A glutamate on a strand of the target, an HMA domain-containing protein from Phycisphaerae, meets arginine, lysine and isoleucine side chains from the starting antibody Fv. Around it lie more acidic residues, a polar loop and a few hydrophobic side chains.

Target sequence: MERGPLIQVLEEMVGSTKELDLHMTGASETVELRNVEKVEALISQHGIRVTTKQNVIYIDASHVSMAWQTRL

Starting Fv: VH: QVQLVQSGAEVKKPGASVKVSCKAFGYIFLFFPVHWVRQAPGQGLEWVGWINPIDGDTNYAQKFQGRVTMTRDTSISTAYMELSRLRSDDTAVYYCARLRGIGGKLDIWGQGTMVTVSS VL: DIQMTQSPSSVSASVGDRVTIACRASESIDDDLNWYQQRPGKAPQLLIYAASRLQSGVPSRFSGSGSGTDFTLTINSLQPEDFATYYCQQGYTGRVTFGGGTKLEIK

Modelled complex:
Amino acid sequence: MERGPLIQVLEEMVGSTKELDLHMTGASETVELRNVEKVEALISQHGIRVTTKQNVIYIDASHVSMAWQTRL
Amino acid sequence: QVQLVQSGAEVKKPGASVKVSCKAFGYIFLFFPVHWVRQAPGQGLEWVGWINPIDGDTNYAQKFQGRVTMTRDTSISTAYMELSRLRSDDTAVYYCARLRGIGGKLDIWGQGTMVTVSS
Amino acid sequence: DIQMTQSPSSVSASVGDRVTIACRASESIDDDLNWYQQRPGKAPQLLIYAASRLQSGVPSRFSGSGSGTDFTLTINSLQPEDFATYYCQQGYTGRVTFGGGTKLEIK
Repeated sequence: MERGPLIQVLEEMVGSTKELDLHMTGASETVELRNVEKVEALISQHGIRVTTKQNVIYIDASHVSMAWQTRL
Repeated sequence: QVQLVQSGAEVKKPGASVKVSCKAFGYIFLFFPVHWVRQAPGQGLEWVGWINPIDGDTNYAQKFQGRVTMTRDTSISTAYMELSRLRSDDTAVYYCARLRGIGGKLDIWGQGTMVTVSS
Repeated sequence: DIQMTQSPSSVSASVGDRVTIACRASESIDDDLNWYQQRPGKAPQLLIYAASRLQSGVPSRFSGSGSGTDFTLTINSLQPEDFATYYCQQGYTGRVTFGGGTKLEIK
């Protein structure tokens, strides 16, 4: 998935209760996101740092095959 | 299969240190924080802290500040918890668990490591 | 840190009974409340997450409800394997906290 569109979806989650499932290429488990507070493009072409209430998650956008909004 | 496998039981004297390991299998270790939770015999669950595997950042319960150190080795998908200056009330089963985003849930737990502190 | 108060501390019940366990947070945690089952000598296992969502592989006789500060776990038709200790846990912050536990014993 291209990084720009994925960042846009993630930024729309900031300050909301929206939920997003990221389907990772080659993984049997999704990455589940909620309570997003900050989204940062990394210096790399595909890297995203996502800060949530609970943790910080690093995503390689090129390995995201689908993003599914599971809650408004 | 997704699992967390911990090191074996430890018996320590007061004043010693213990280091417990937690190896991840079947998932991408760098994606999820590892939490440490302990349980004294006959007691409830007590949060010790977490480590973010990708950058090594940590957060400790106030009770353990200055005595606990959490580290990881990303090359072998392993998290560690070291507790120093042990005392008898540190006797507990120590669990590692994976935090997964929605709800802040701990969806996978290690089998636990019994640490016994006795003189 | 957010305190979790769980009640009752123990319940005595029979196979087939309906059991309800309560959990209260010291401040609003939205629906970031999870429930665990711990059998003697075993690690806790996730039952319910985000207040009401059933973890994969958990029987449908388990259900959860609540939001804000007040939450419940319900077991609708108690089975022999359900005799265990149950914990609630808030995940509203990265500094998770647990309720004191409820021991469910066979009558």

Binder residues carry H: for the heavy chain or L: for the light chain, while target residues have no prefix. Numbering runs sequentially along each chain, not by an antibody scheme. All structures and binding effects described here come from computation, and none is measured in a laboratory.

## Candidate 1

Q: What happens when CDR-H3 takes both H:Leu99 to His and H:Ile102 to Met?

A: Predicted binding is reduced, and the start remains the running best. H:Leu99 only grazes Gln54 and Asn55, while H:Ile102 rests against Glu19 and Glu32. The variant cannot be placed reliably on the target, so its contacts offer no explanation, and neither change can be singled out.

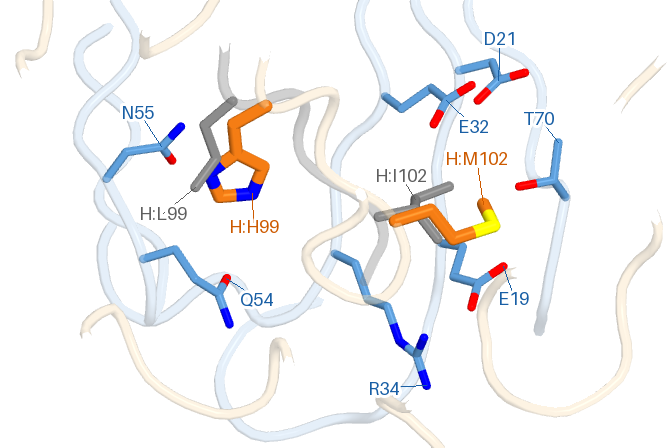
H:Leu99 to His and H:Ile102 to Met, with old side chains in gray, new ones in orange, and target residues including Glu19, Glu32, Gln54 and Asn55 in blue. Only one of the repeated predictions is pictured each time, with dashes for its possible hydrogen bonds; a bond that most other predictions lack is treated as absent in the text.

## Candidate 2

Q: How does H:Gly101 to Thr, in the same loop, fare?

A: It is computed to be strongly favorable and joins the running best. Glycine hardly reaches Glu32 and Gln54. Threonine hydrogen-bonds to the Glu32 backbone and to Asn55, and packs against Glu32 and Thr52. Its hydroxyl and methyl groups seem to suit a small, partly polar space.

Elsewhere, H:Asp55 gains a hydrogen bond to Tyr58, L:Asp30 pairs with Lys53, and H:Leu99 replaces H:Pro33 against Asn55. H:Arg100 loses its bond to the Thr30 side chain.

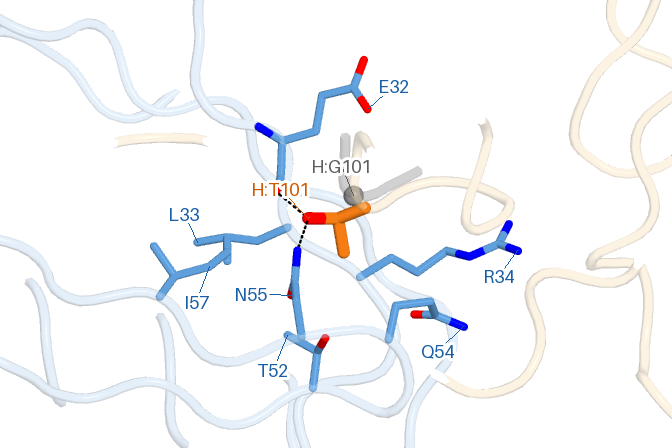
H:Gly101 to Thr, with target Glu32, Thr52, Gln54 and Asn55.

## Candidate 3

Q: What about another CDR-H3 glycine, with H:Gly104 to Asn?

A: This is expected to hurt binding badly and is dropped. The glycine just brushes Gln54, and the asparagine variant has no dependable modelled pose. The loop may need glycine's small size or backbone freedom here.

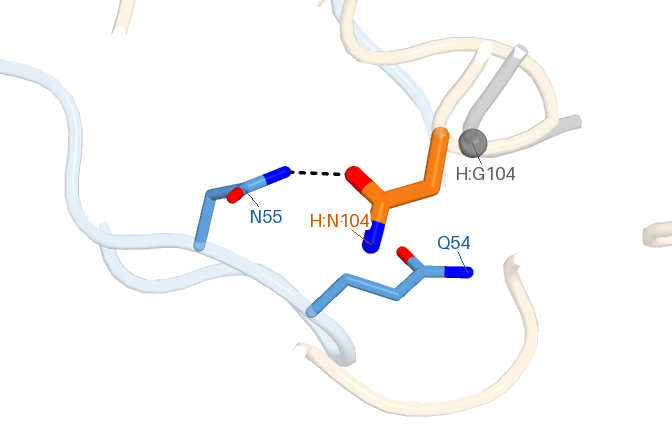
H:Gly104 to Asn, beside target Gln54 and Asn55.

## Candidate 4

Q: What does H:Lys105 to Ile do in CDR-H3?

A: Predicted binding is greatly reduced, so lysine stays. It forms a salt bridge with Glu32 that a hydrocarbon side chain cannot supply. That loss is a plausible cause, although the variant's placement is uncertain.

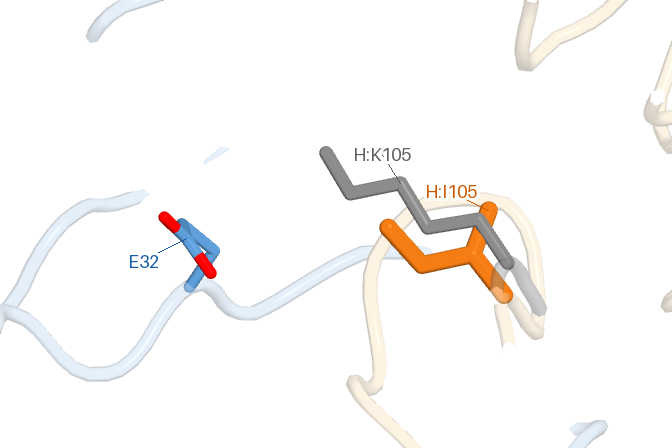
H:Lys105 to Ile, with target Glu32.

## Candidate 5

Q: In CDR-H2, what is the effect of H:Ile54 to Tyr?

A: Predicted binding is much improved, and the running best now carries H:Tyr54 along with H:Thr101. Both the old and new side chains lie against Tyr58, but an aromatic ring probably offers it a broader surface. H:Pro33 also regains its contact with Asn55.

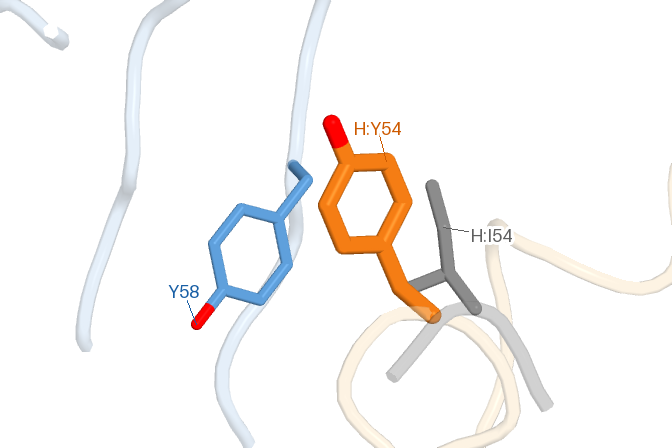
H:Ile54 to Tyr, next to target Tyr58.

## Candidate 6

Q: What follows from H:Arg98 to Asn, at the base of CDR-H3?

A: The change is computed to be highly unfavorable and is not kept. Arginine makes a salt bridge with Glu29, and the shorter, neutral asparagine presumably cannot stand in for it. No trustworthy pose is available to confirm this.

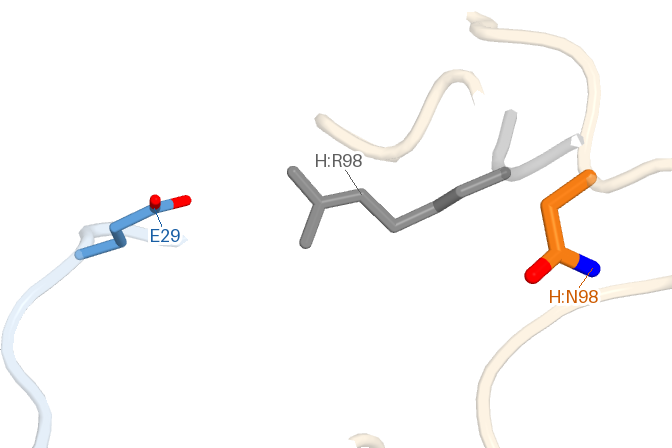
H:Arg98 to Asn, with target Glu29.

## Candidate 7

Q: How do H:Tyr27 to Phe in CDR-H1 and H:Gly104 to Asp in CDR-H3 fare together?

A: The pair is expected to hurt severely, and the running best stands. H:Phe27 skims Glu29 just as the tyrosine does. H:Asp104 makes fuller contact with Gln54 than glycine, but H:Leu99 leaves Asn55, and H:Thr101 loses its hold on Thr52 and Asn55. Together with candidate 3, this suggests that replacing H:Gly104 disturbs the loop, though H:Phe27 may contribute.

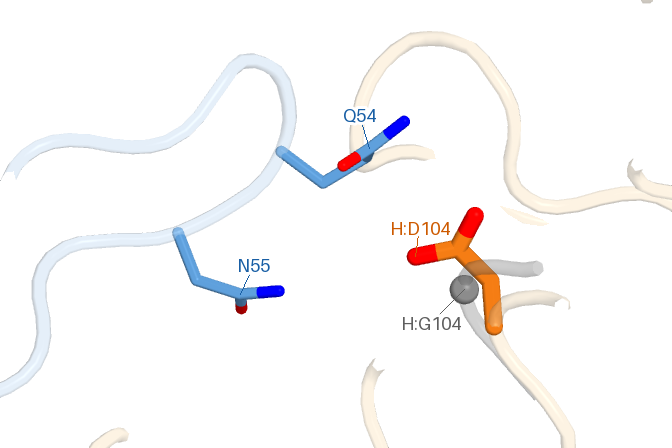
H:Gly104 to Asp, beside target Gln54 and Asn55.

## Candidate 8

Q: What does H:Arg100 to Lys do in CDR-H3?

A: Predicted binding is essentially unchanged, and arginine is retained. Arginine bridges to Glu29 and Glu32 and hydrogen-bonds to the Thr30 backbone, whereas lysine keeps only the Glu29 bridge. A positive charge near Glu29 may be most of what this position needs.

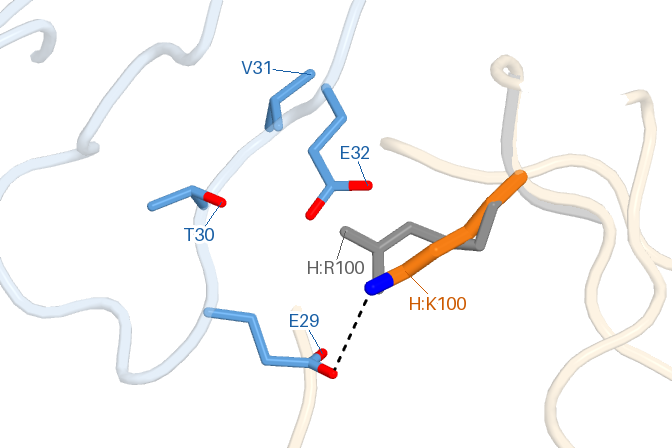
H:Arg100 to Lys, with target Glu29, Thr30 and Glu32.

## Candidate 9

Q: And the neighboring change, H:Thr101 to Asp?

A: It is computed to be very unfavorable, so threonine stays. Aspartate contacts Leu33 and Thr52 and hydrogen-bonds to the latter, but gives up the bonds to the Glu32 backbone and Asn55. L:Asp32 and L:Tyr92 also lose hydrogen bonds to Gln54, and new contacts from H:Phe31 to Asn55 and Ile57 do not compensate. A carboxylate probably fits poorly because it cannot donate hydrogen bonds and brings negative charge near Glu32.

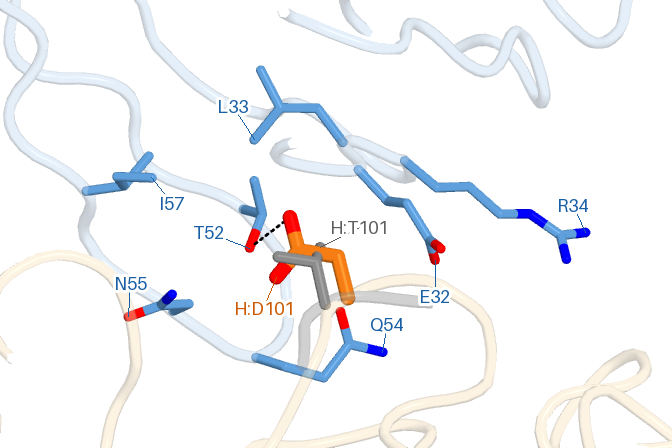
H:Thr101 to Asp, among target Glu32, Leu33, Thr52 and Asn55.

## Candidate 10

Q: In CDR-L3, what comes of L:Thr93 to Asn?

A: The computed effect is about neutral, and the change is not adopted. Threonine lightly touches Lys53 and Gln54, and asparagine only Lys53, which fits a peripheral position. H:Thr101 gains packing against Asn55 without evident benefit.

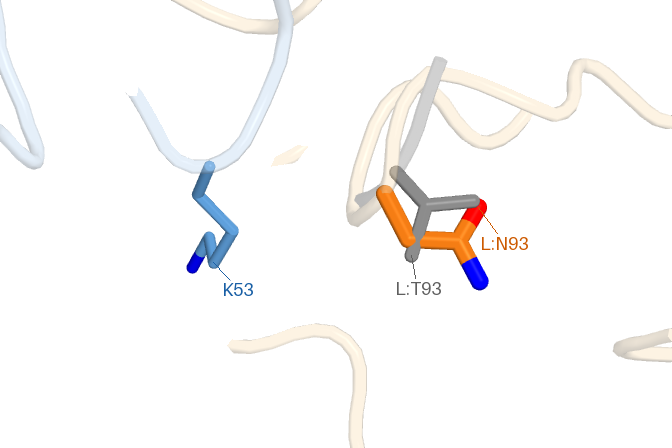
L:Thr93 to Asn, near target Lys53.

## Candidate 11

Q: What if H:Asp55 to Ala in CDR-H2 accompanies H:Arg100 to Asn in CDR-H3?

A: Predicted binding is sharply reduced, and neither is kept. H:Ala55 still lies against Tyr58 but loses the hydrogen bond. H:Asn100 merely grazes Glu32, without arginine's salt bridges or its bond to the Thr30 backbone. H:Thr101 also slips from Thr52 and Asn55, while CDR-H1 picks up some packing. Since lysine is tolerated in place of H:Arg100, the lost positive charge is a likely factor, but this pair does not isolate it.

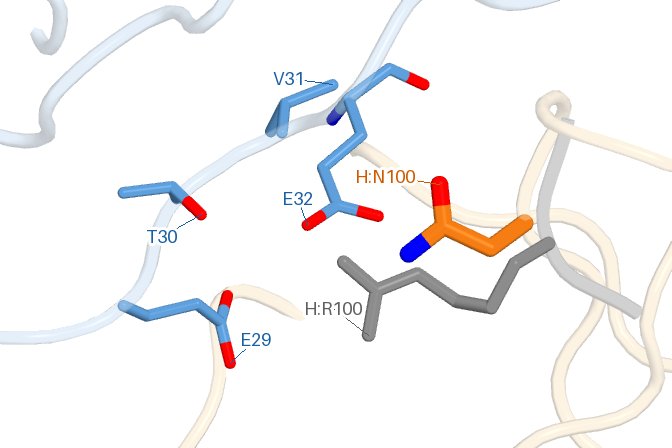
H:Arg100 to Asn, with target Glu29, Thr30 and Glu32.

## Candidate 12

Q: How does the design respond to L:Arg53 to Ile in CDR-L2 plus L:Tyr92 to Glu in CDR-L3?

A: The combination is expected to hurt and is set aside. L:Arg53 pairs with Glu19 despite sitting near the positive Arg34 and Arg71, while isoleucine makes no lasting contact. L:Glu92 preserves the packing against Lys53 and the backbone bond to Gln54, and adds a salt bridge to Lys53. Meanwhile, L:Asp32 loses its bridge to Arg34. The lost charge pairs may outweigh the gain, though each change's share is unknown.

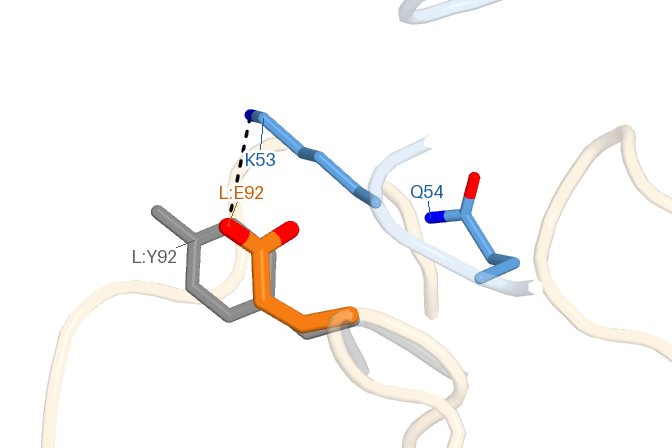
L:Tyr92 to Glu, beside target Lys53 and Gln54.

## Candidate 13

Q: Within CDR-H1, what do H:Phe31 to Tyr and H:Pro33 to Asn bring?

A: Together they are expected to help, and both enter the running best. H:Tyr31 covers Met24 and Val31 as phenylalanine does. H:Asn33 only brushes Asn55 and Val56, where proline packs against Asn55.

The benefit may be indirect: H:Arg100 regains its bond to the Thr30 side chain, H:Thr101 packs against Glu32, and the H:Ile102 backbone hydrogen-bonds to Glu32. The bridge from L:Asp32 to Arg34 is lost. Neither change can be credited alone.

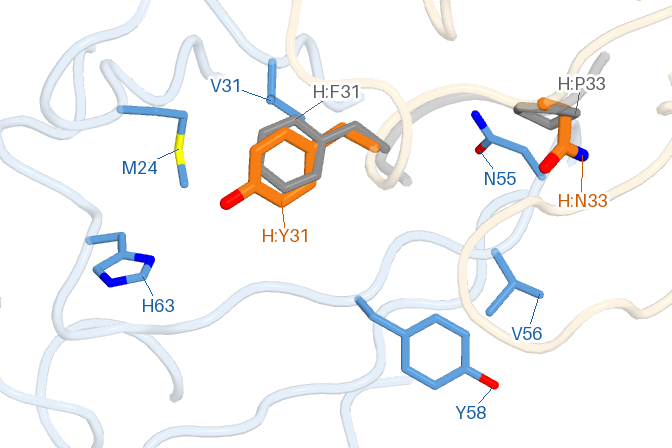
H:Phe31 to Tyr and H:Pro33 to Asn, with target Met24, Val31, Asn55 and Val56.

## Candidate 14

Q: Back in CDR-H3, how does H:Arg98 to Ser fare?

A: It is computed to be strongly unfavorable, and arginine remains. Serine loses the Glu29 salt bridge and finds no stable contact, while H:Arg100 also lets go of Glu29 and the Thr30 backbone. Bridges gained from H:Lys105 to Asp21 and from L:Asp32 to Arg34 do not offset this. As with asparagine, a short neutral side chain seems unable to anchor Glu29.

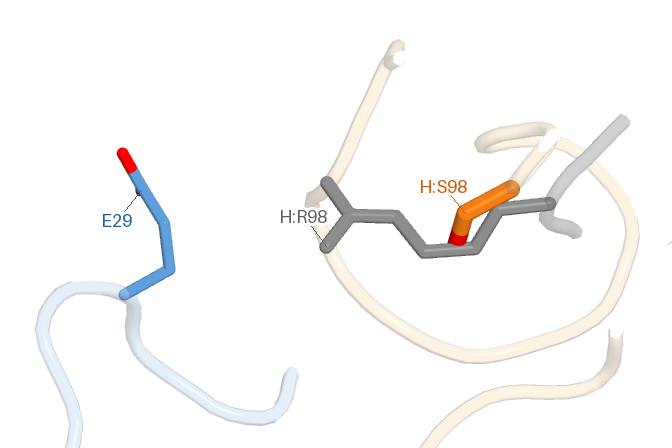
H:Arg98 to Ser, with target Glu29.

## Candidate 15

Q: What is the result of H:Asp55 to Asn in CDR-H2?

A: It leaves predicted binding about unchanged, and the running best keeps aspartate. Both residues pack against Tyr58 and hydrogen-bond to it, so the negative charge appears dispensable.

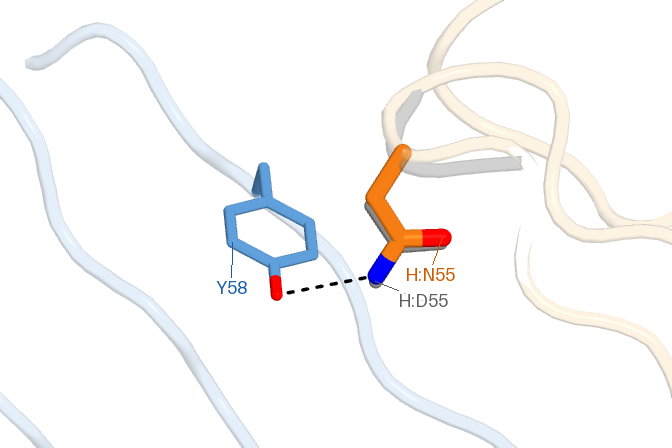
H:Asp55 to Asn, next to target Tyr58.

## Candidate 16

Q: What happens with H:Ile102 to Gln in CDR-H3?

A: Predicted binding is reduced, so isoleucine stays. It lies against Glu19, Glu32 and Arg34, with a backbone hydrogen bond to Glu32, whereas glutamine retains only the Glu32 packing. H:Arg100 and H:Thr101 shed contacts too, although L:Asp32 recovers its bridge to Arg34. A branched hydrophobic residue may fit better against the carbon stems of these charged side chains.

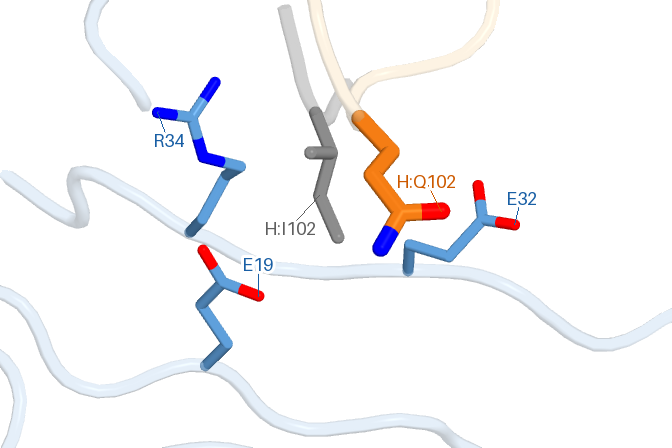
H:Ile102 to Gln, among target Glu19, Glu32 and Arg34.

## The overall best design

Candidate 13 is the overall best. It carries H:Phe31 to Tyr, H:Pro33 to Asn, H:Ile54 to Tyr and H:Gly101 to Thr. Its predicted binding is greatly improved over the start, and its interface is modelled with confidence.

Final Fv: VH: QVQLVQSGAEVKKPGASVKVSCKAFGYIFLYFNVHWVRQAPGQGLEWVGWINPYDGDTNYAQKFQGRVTMTRDTSISTAYMELSRLRSDDTAVYYCARLRTIGGKLDIWGQGTMVTVSS VL: DIQMTQSPSSVSASVGDRVTIACRASESIDDDLNWYQQRPGKAPQLLIYAASRLQSGVPSRFSGSGSGTDFTLTINSLQPEDFATYYCQQGYTGRVTFGGGTKLEIK

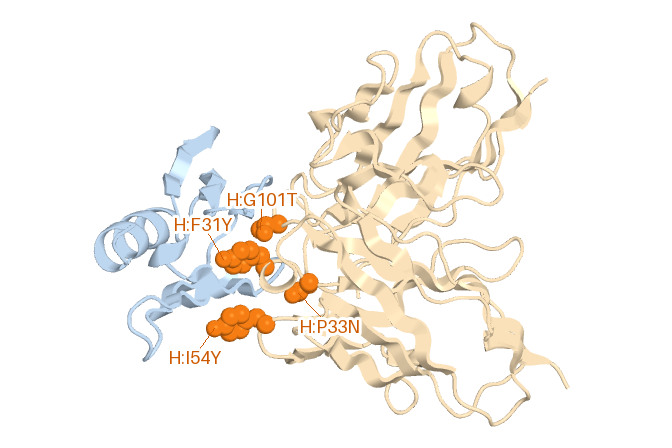
The whole final complex, with the target in pale blue, the binder in pale orange, and side chains that differ from the start as orange spheres.

## What this target wants

The predictions favor a positively charged CDR-H3 facing Glu29 and Glu32, with H:Arg98, H:Lys105 and either arginine or lysine at H:100. Within that loop, they favor the small hydrogen-bond donor H:Thr101, the branched hydrophobic H:Ile102 and glycine at H:104.

Around this core, the models prefer H:Tyr54 against Tyr58, with aspartate or asparagine beside it at H:55. An aromatic ring at H:31 covers Met24 and Val31, and H:Tyr31 with H:Asn33 is favored as a pair. The light chain sets CDR-L1 aspartates against Arg34 and Lys53, and L:Arg53 against Glu19, while L:93 accepts threonine or asparagine.

The predictions argue against removing the positive charges of CDR-H3, placing aspartate at H:101 or glutamine at H:102, and replacing H:Gly104. They also caution against judging a change by its new contacts alone, since these can come with losses elsewhere in the interface.